Notebook: redesigning a small binder against a RelE/ParE family toxin

The target is a RelE/ParE family toxin of a type II toxin-antitoxin system, from Duganella.

Target sequence: MFTVVIRPRAAADFEASYDYYARVASPSVAESFSNDFQSVCDLIASLPEIGSRRFAHLFPGKNLRSWSLHRFPVRVVYLVGRKQVEIVAVEHERREPLSASGEQENSRSGAPLRCRAMYAVGNV

Starting binder, 67 residues: QEYYPKGYLLRFKHDGYIIMVKAVKPVKVKGAAYGLQATYELEDKTYEVTAYFDKNNKVLKVTNKEL

The two are predicted to dock like this:
Amino acid sequence: MFTVVIRPRAAADFEASYDYYARVASPSVAESFSNDFQSVCDLIASLPEIGSRRFAHLFPGKNLRSWSLHRFPVRVVYLVGRKQVEIVAVEHERREPLSASGEQENSRSGAPLRCRAMYAVGNV
Amino acid sequence: QEYYPKGYLLRFKHDGYIIMVKAVKPVKVKGAAYGLQATYELEDKTYEVTAYFDKNNKVLKVTNKEL
């Protein structure tokens, strides 16, 4: 029953990967990527402690965890809080998590993140 | 697979963060048919979000306040 909070950088990471799969494969593959990511959000919100502590040394004193998507070579890096999980990165598995060279310029051509909730609402 | 994925009830943006909340409470609101309300934390501050809906379950607006 945890709230999921996605950092702006992690949201940009997701969009970049979505656009990549849409361009180099197909819109159908990009949608599969989005669905796989959504399933990971559902999983870590239900079982926050399920993720690997493989990279926990990068955030000493924090409950940092990671979980790989099922069908894509992408991992979700997140922090476990009291009633929230905070997604800090969405990275290809061939990179060190939270790489300083991973900055993205604001470039968008893909669909926004889809929520599986009964209601989807805008900005505040 | 035994997972039964549960969707989020509200999804909104705050300062570029995307917040997805699974637990909400219904509230009576002025100017709409009903509201859904939740609390969340961002950068060590606690907020209350309220989403306003018409009678057809379409969102009219979303507001927040710091608690």
């Amino acid at each position: 029953m945890f709230t999921v909070v996605i950092r702006p950088r992690a949201a940009a990471d997701f969009e970049a990967s979505y656009d990549y799969y849409a361009r180099v494969a197909s819109p159908s593959v990009a949608e599969s990527f989005s669905n796989d990511f959504q399933s990971v959000c559902d999983l870590i919100a239900s079982l926050p402690e399920i993720g690997s502590r493989r990279f926990a040394h990068l955030f000493p004193g924090k409950n940092l965890r990671s979980w790989s998507l099922h069908r894509f070579p992408v991992r979700v890096v997140y922090l476990v809080g009291r009633k929230q999980v905070e997604i800090v990165a969405v990275e290809h598995e061939r990179r060190e998590p939270l790489s300083a060279s991973g900055e993205q310029e604001n470039s968008r051509s893909g669909a926004p993140l889809r929520c599986r909730a009964m209601y989807a609402v805008g900005n505040v | 697979q035994e997972y039964y994925p549960k969707g989020y009830l509200l999804r909104f943006k705050h300062d570029g963060y995307i917040i997805m909340v699974k637990a909400v409470k219904p509230v009576k609101v002025k100017g709409a048919a009903y509201g859904l309300q939740a609390t969340y934390e961002l950068e060590d501050k606690t907020y209350e979000v309220t989403a306003y809906f018409d009678k057809n379950n379409k969102v009219l607006k979303v507001t927040n306040k710091e608690l």

Every structure and every outcome below is computed, with binding judged from modelled complexes and not measured.

The first variant is L9F/I19M. Both positions are in the binder's paired strands: Leu9, in strand 1, lies against target Met118 and pairs backbone to backbone with target Tyr119, while Ile19, in strand 2, rests on target Val5. The L9F/I19M change hurts binding badly in the predictions, and the starting design stays the best design so far. The model gives no reliable placement for either new side chain, so there are no contacts to read. One possibility is that bulky Phe9 and long, flexible Met19 fit poorly where compact aliphatic residues sat, but the pair cannot be separated.

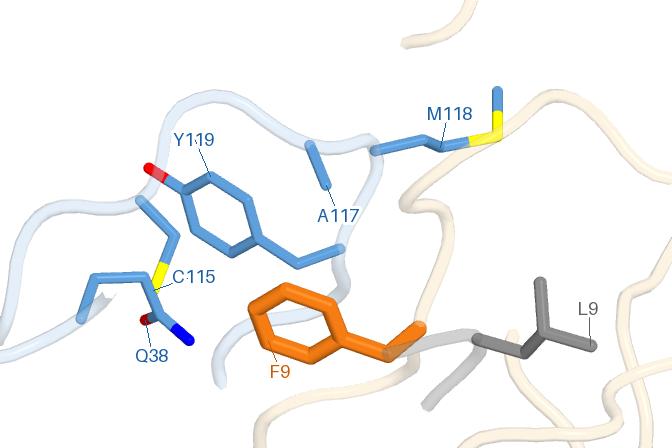
Close-up of L9F, with the old side chain in gray, the new one in orange and target residues Gln38, Cys115, Ala117, Met118 and Tyr119 in blue. These views use one predicted model apiece and draw its polar contacts as dashes; only those that persist from model to model count as bonds in the text.

Next, from the same starting design, comes L9I/R11T. Leu9 has the contacts just described. Arg11, also in strand 1, lies along target Leu113, its side chain hydrogen-bonds to that residue's backbone, and its own backbone pairs with target Val121. The L9I/R11T form of the binder is predicted to grip the target more tightly, and it becomes the best design so far. The pose shifts: Ile9 now rests on target Met1, and Thr11 touches Tyr119 and pairs with the backbone of Ala120. Binder Tyr8 loses its contacts with Val4 and Cys41, and binder Glu41 its salt bridge to Arg82, so the contact list alone does not explain the gain. Ile and Thr are both branched near the backbone, which generally suits a strand, and that may help.

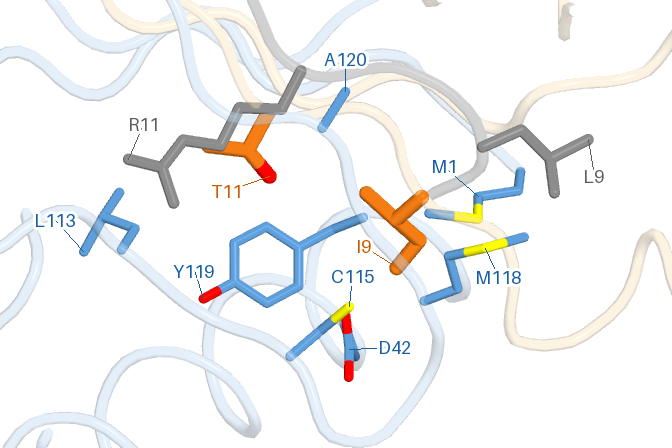
Close-up of R11T and L9I, with target residues Met1, Asp42, Leu113, Cys115, Met118, Tyr119 and Ala120.

The following variant, I9Y/T11R, revisits the same two positions. Ile9 sits on target Met1, and Thr11 on Tyr119. The effect of I9Y/T11R on binding is predicted to be negative, so the replacements are dropped. Tyr9 moves over to Tyr119 and gives up Met1. Arg11 gains a hydrogen bond to the target's Gln38 and a contact with Cys115, and keeps the backbone pairing with Ala120. The added polar contact does not rescue the pair; losing the greasy Ile9–Met1 contact is a plausible cost.

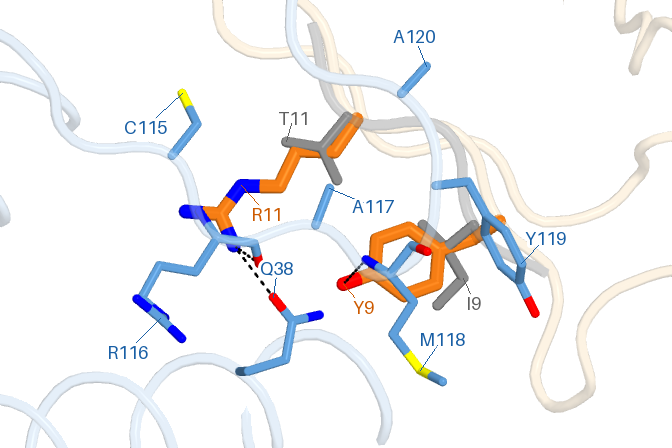
Close-up of T11R and I9Y, with target residues Gln38, Cys115, Arg116, Ala117, Met118, Tyr119 and Ala120.

Now T11L/H14Y. Thr11 is as before, and His14, near the end of strand 1, lies against target Val124. The T11L/H14Y variant is likely to bind the target far less avidly than the best design so far, which is kept. The pose shifts again. Leu11 rests on Ala117 and pairs with the backbone of Tyr119, while Tyr14 holds no steady contact. Binder Ile9 leaves Met1, Ile19 leaves Val5, and Lys13 loses its backbone pairing with Val124. Phe12 and Phe53 pick up new contacts, but these do not make up the difference. The larger side chains may be pushing strand 1 out of register, though which one matters more is unknown.

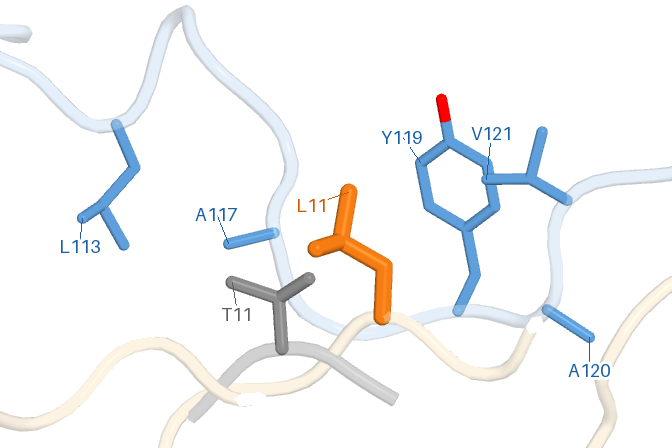
Close-up of T11L, with target residues Leu113, Ala117, Tyr119, Ala120 and Val121.

I18T/N64F touches two strands. Ile18, in strand 2, pairs with the backbone of target Ile6 and lies against Ile6 and Ala11; Asn64, in strand 6, rests on Val124. Quick pass on I18T/N64F: it seems to hurt predicted binding, and by a lot, so it is not carried forward. Thr18 keeps the pairing and the Ile6 contact but loses Ala11, and Phe64 has no steady contact. Backbone pairings at Thr11 and Lys13 also disappear. A smaller, more polar side chain at 18 probably fills the greasy spot less well, but Phe64 shares the blame.

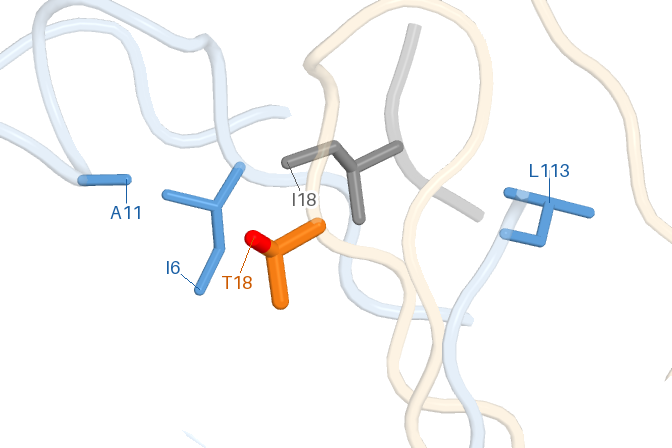
Close-up of I18T, with target residues Ile6, Ala11 and Leu113.

T11Y/Y17I puts an aromatic ring in at one position and takes one out at another. Thr11 touches Tyr119; Tyr17, in strand 2, lies against target Val5, Arg7 and Pro8. So here's the deal with the T11Y/Y17I variant: it is predicted to bind the target much worse, and the earlier design stands. Neither new residue can be placed with confidence. Ile17 has no ring to spread over that trio of residues, which may matter, but Tyr11 could be as much at fault.

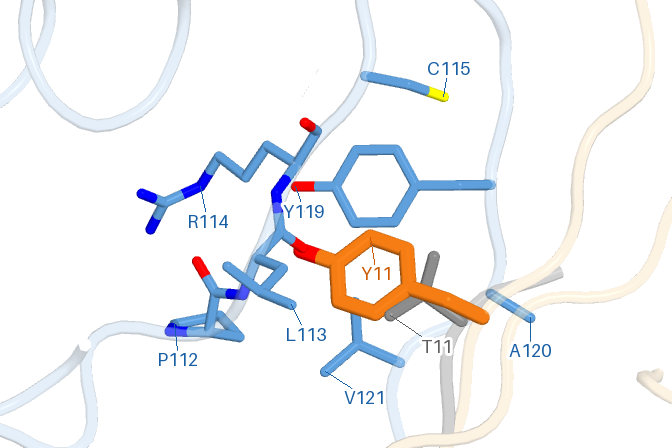
Close-up of T11Y, laid onto the earlier design's pose, with target residues Pro112, Leu113, Arg114, Cys115, Tyr119, Ala120 and Val121.

G16F/V62L adds bulk twice. Gly16, in the loop between strands 1 and 2, only grazes target Ile6 and Pro8. Val62, in strand 6, sits against Val121 and Val124. The G16F/V62L change is predicted to hurt binding strongly, so both residues revert. Phe16 does land on Pro8, but Leu62 makes only glancing contact with residues 121 to 124, and Ile9 lets go of Met1. Leu has a different shape from Val and may fit this shallow patch less snugly.

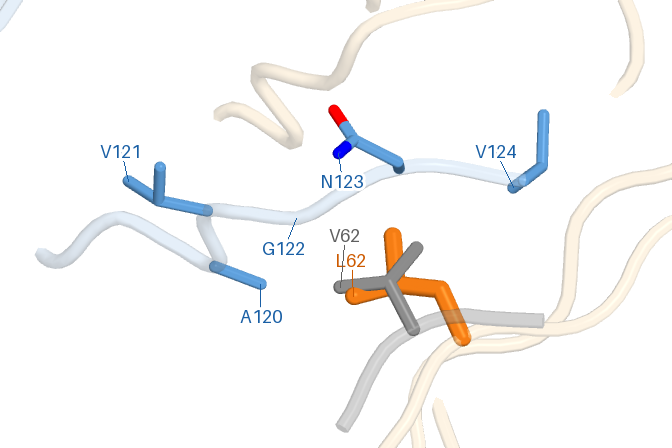
Close-up of V62L, with target residues Ala120, Val121, Gly122, Asn123 and Val124.

Y8I/I19D comes next. Tyr8, in the loop before strand 1, has no steady contact at this stage, and Ile19 rests on target Val5. The Y8I/I19D form of the binder is predicted to grip the target far less tightly, and it is set aside. The model finds no trustworthy position for either replacement. Placing a charged Asp where Ile met Val is the likelier problem, since a charge is costly to bury against a greasy side chain.

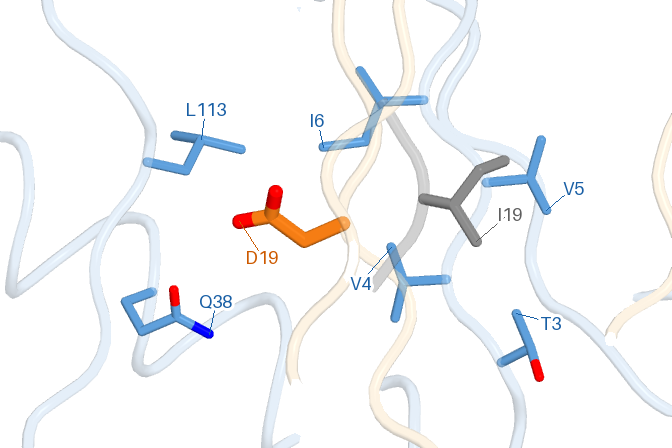
Close-up of I19D, laid onto the earlier design's pose, with target residues Thr3, Val4, Val5, Ile6, Gln38 and Leu113.

T11K/G16R brings in two positive charges, one at Thr11, which touches Tyr119 and pairs with Ala120, and one at Gly16, which grazes Ile6 and Pro8. The effect of T11K/G16R on binding is predicted to be strongly negative, and the best design so far is unchanged. On paper the contacts look richer: Lys11 hydrogen-bonds to Gln38, stays on Tyr119 and pairs with the backbones of Ala120 and Val121, while Arg16 lies on Pro8. The contacts do not explain the drop.

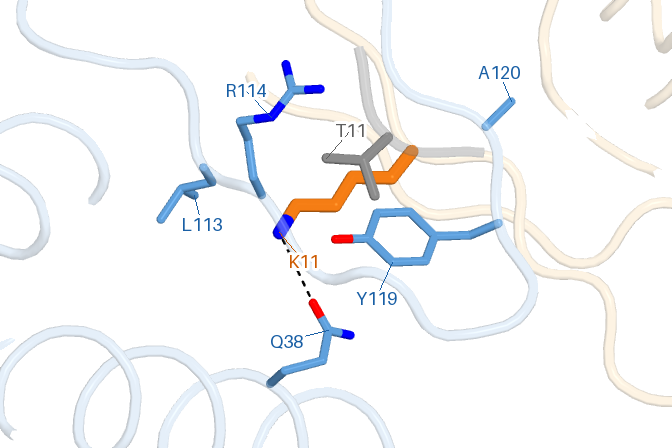
Close-up of T11K, with target residues Gln38, Leu113, Arg114, Tyr119 and Ala120.

P26E/V59A works mostly away from the center. Pro26, in strand 3, has no steady contact with the target; Val59, in a loop, rests on Ala120. The P26E/V59A variant is likely to bind the target more avidly than the best design so far, and it takes that place. Glu26 still touches nothing on the target, Ala59 keeps Ala120, and neighboring Val62 gains Gly122. The slimmer Ala59 may let this edge settle closer, but the two replacements are not separated.

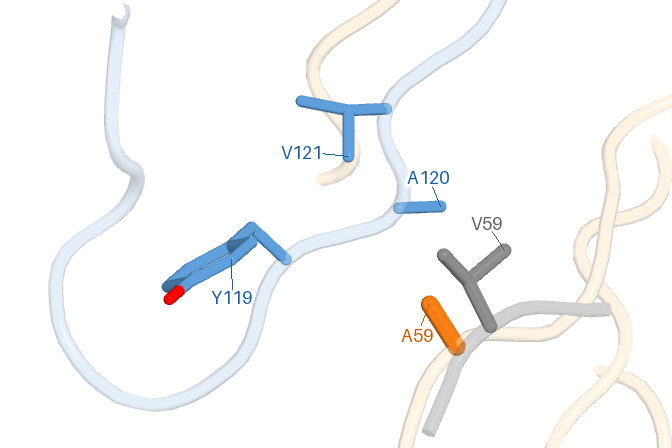
Close-up of V59A, with target residues Tyr119, Ala120 and Val121.

Y17A/E41T is tried on that new design. Tyr17 covers target Val5, Arg7 and Pro8; Glu41, in strand 4, brushes Val5 and Gln84. Quick pass on Y17A/E41T: it seems to hurt predicted binding severely, and it is dropped. Ala17 only skims Val5, Ile6 and Pro8. Thr41 gains a hydrogen bond from its backbone to Gln84, and Val62 reaches Asn123, yet the result is still poor. Loss of the large Tyr17 surface is the simplest explanation.

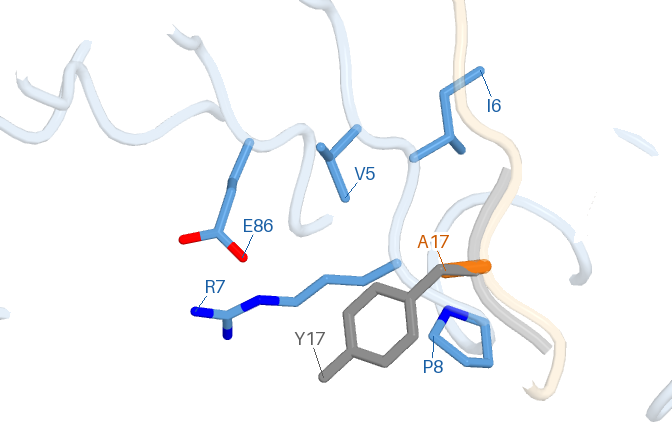
Close-up of Y17A, with target residues Val5, Ile6, Arg7, Pro8 and Glu86.

F12L/Y17F tests two rings. Phe12, in strand 1, rests on target Val124, and Tyr17 has its usual three neighbors. So here's the deal with the F12L/Y17F variant: it is predicted to bind the target much worse, so nothing changes. Leu12 still meets Val124 and Phe17 still meets Val5, Arg7 and Pro8. The pose shifts, though, costing Ile9–Met1, a salt bridge from Lys13 to target Glu15, and Val21–Thr3. The direct contacts survive, so they do not show whether the lost ring or the lost hydroxyl matters.

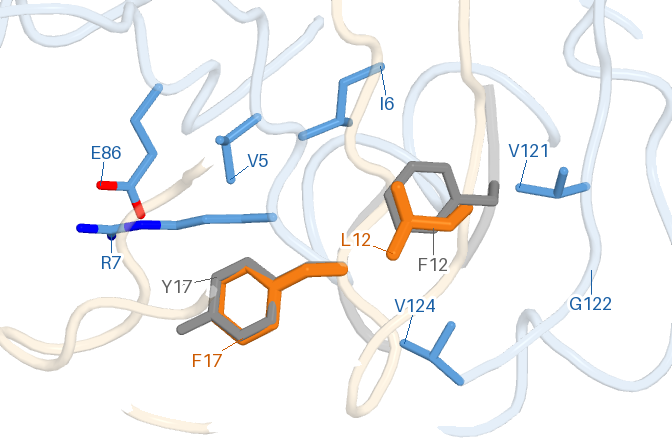
Close-up of Y17F and F12L, with target residues Val5, Ile6, Arg7, Glu86, Val121, Gly122 and Val124.

F12Y/L42K returns to Phe12, on Val124, together with Leu42, a strand 4 residue that just brushes Val5. The F12Y/L42K change is predicted to hurt binding greatly, and Phe12 and Leu42 stay. Neither Tyr12 nor Lys42 holds a steady contact. Binder Met20 gains Ile6, but Ile9 loses Met1, and Lys13 loses its salt bridge to Glu15 and a backbone pairing with Gly122. A polar hydroxyl may sit badly beside Val124, though Lys42 clouds the picture.

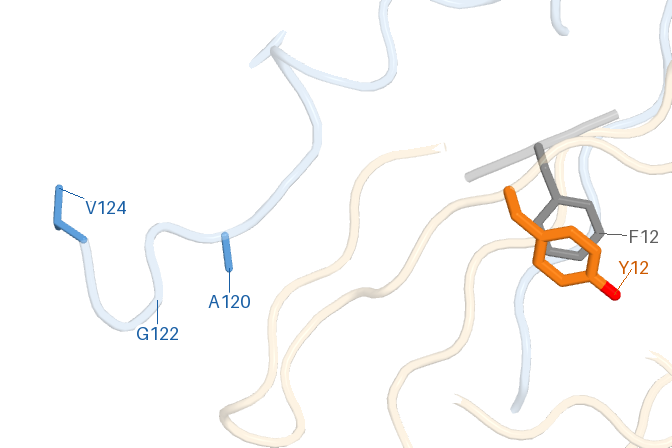
Close-up of F12Y, with target residues Ala120, Gly122 and Val124.

V24E/L42V also changes position 42. Val24, in strand 3, has no steady contact with the target, and Leu42 brushes Val5. The V24E/L42V form of the binder is predicted to grip the target more tightly, and it becomes the best design so far. Neither Glu24 nor Val42 makes a steady contact, and Lys22 even loses Met1. The gain is therefore not explained at the interface; a charged residue may simply suit position 24 better if it faces water.

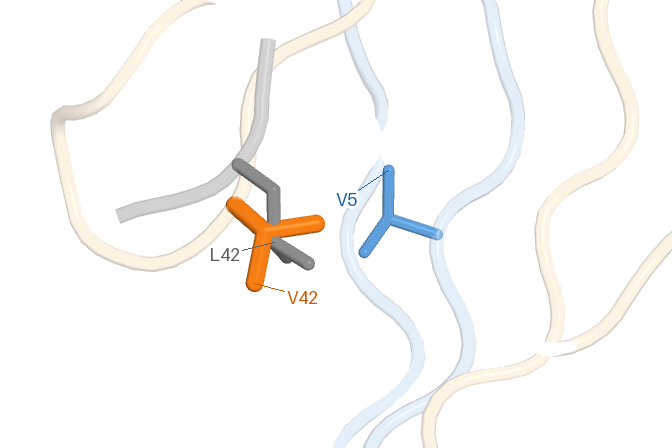
Close-up of L42V, with target residue Val5.

I18V/K22D goes back to strand 2. Ile18 pairs with the backbone of Ile6 and lies against Ile6, Ala11 and Leu113; Lys22 lightly touches Met1. The effect of I18V/K22D on binding is predicted to be negative, so it is not kept. Val18 retains the pairing and Ile6 but loses Ala11 and Leu113, Asp22 still only skims Met1, and Ile9 loses Met1. Val is one carbon shorter than Ile, which fits the lost reach.

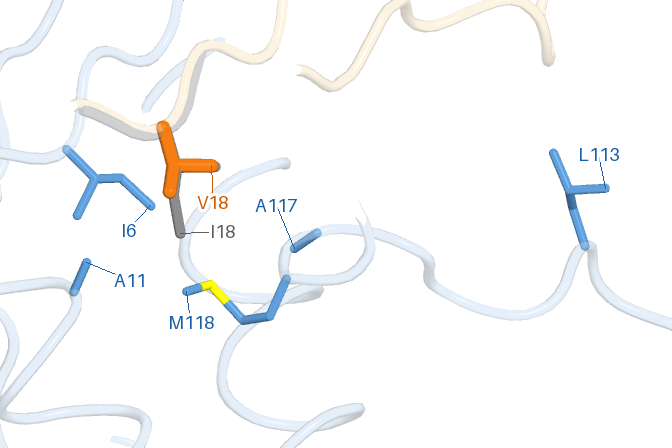
Close-up of I18V, with target residues Ile6, Ala11, Leu113, Ala117 and Met118.

T11R/E26P restores both starting residues. Thr11 now has only light contacts around Cys115 and residues 119 to 122, and Glu26 has none. The T11R/E26P variant is likely to bind the target about as well as the best design so far, which is retained. The Arg11 side chain hydrogen-bonds to the backbone of Leu113, and its own backbone pairs with Val121; Pro26 touches nothing. The new polar contacts may be offset by the cost of ordering a long side chain.

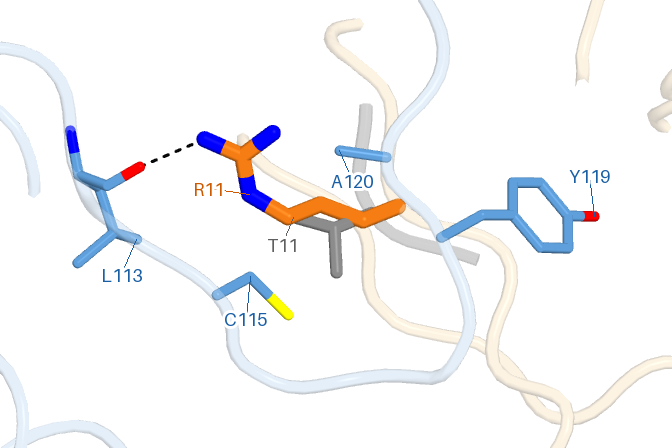
Close-up of T11R, with target residues Leu113, Cys115, Tyr119 and Ala120.

Y8V/T39L pairs loop residue Tyr8, which now rests on target Ala117, with Thr39, a strand 4 residue that skims Thr3. Quick pass on Y8V/T39L: it seems to hurt predicted binding, and the earlier residues remain. Val8 loses Ala117, while Leu39 still only skims Thr3. Val is much smaller than Tyr and probably falls short.

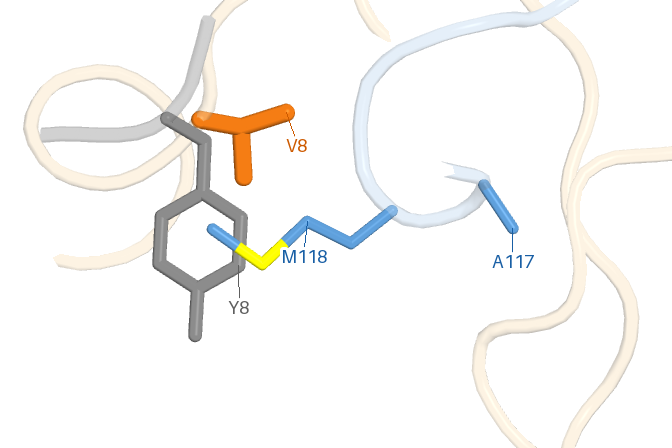
Close-up of Y8V, with target residues Ala117 and Met118.

The overall best is the V24E/L42V design, which also carries L9I, R11T, P26E and V59A, and is predicted to bind far better than the starting binder.

Final binder: QEYYPKGYILTFKHDGYIIMVKAEKEVKVKGAAYGLQATYEVEDKTYEVTAYFDKNNKALKVTNKEL

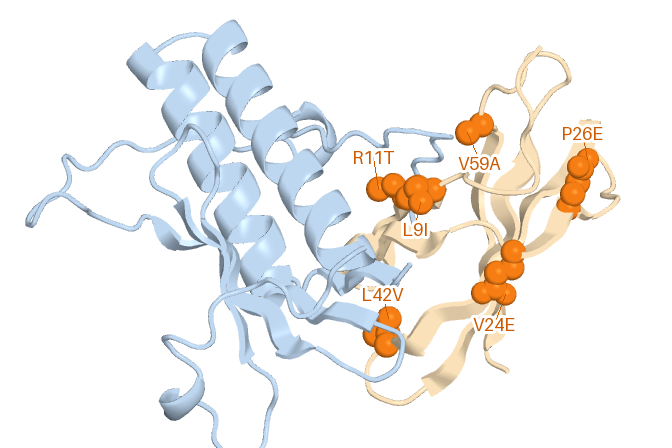
The whole final complex, with the target in pale blue, the binder in pale orange and the side chains that differ from the start as orange spheres.

What the predictions favor against this target is a mostly greasy face on strands 1 and 2, held by backbone pairing. Position 18 favors a full-sized Ile against Ile6, Ala11 and Leu113; both Thr and Val lose contacts there. Position 17 favors Tyr over Val5, Arg7 and Pro8, with Ile, Ala and Phe all in much weaker variants. Position 12 favors Phe beside Val124 over Leu or Tyr, and position 19 favors Ile on Val5 over Met or Asp. Position 9 does best with Ile on Met1, and position 8 with Tyr, which can reach Ala117. Position 62 favors Val along residues 122 to 124.

Position 11 is less settled: Thr serves well and Arg can match it, while Leu, Tyr and Lys appear only in much weaker variants. Small residues look sensible at 16 and 59, and Glu is accepted at 24 and 26, away from the contacts. The things to avoid are charge on the Val5 patch, shortened side chains at 17 and 18, and extra bulk in the loop at 16. Nearly all of this comes from paired replacements, so each single-position lesson is a lead to test alone, not a settled rule.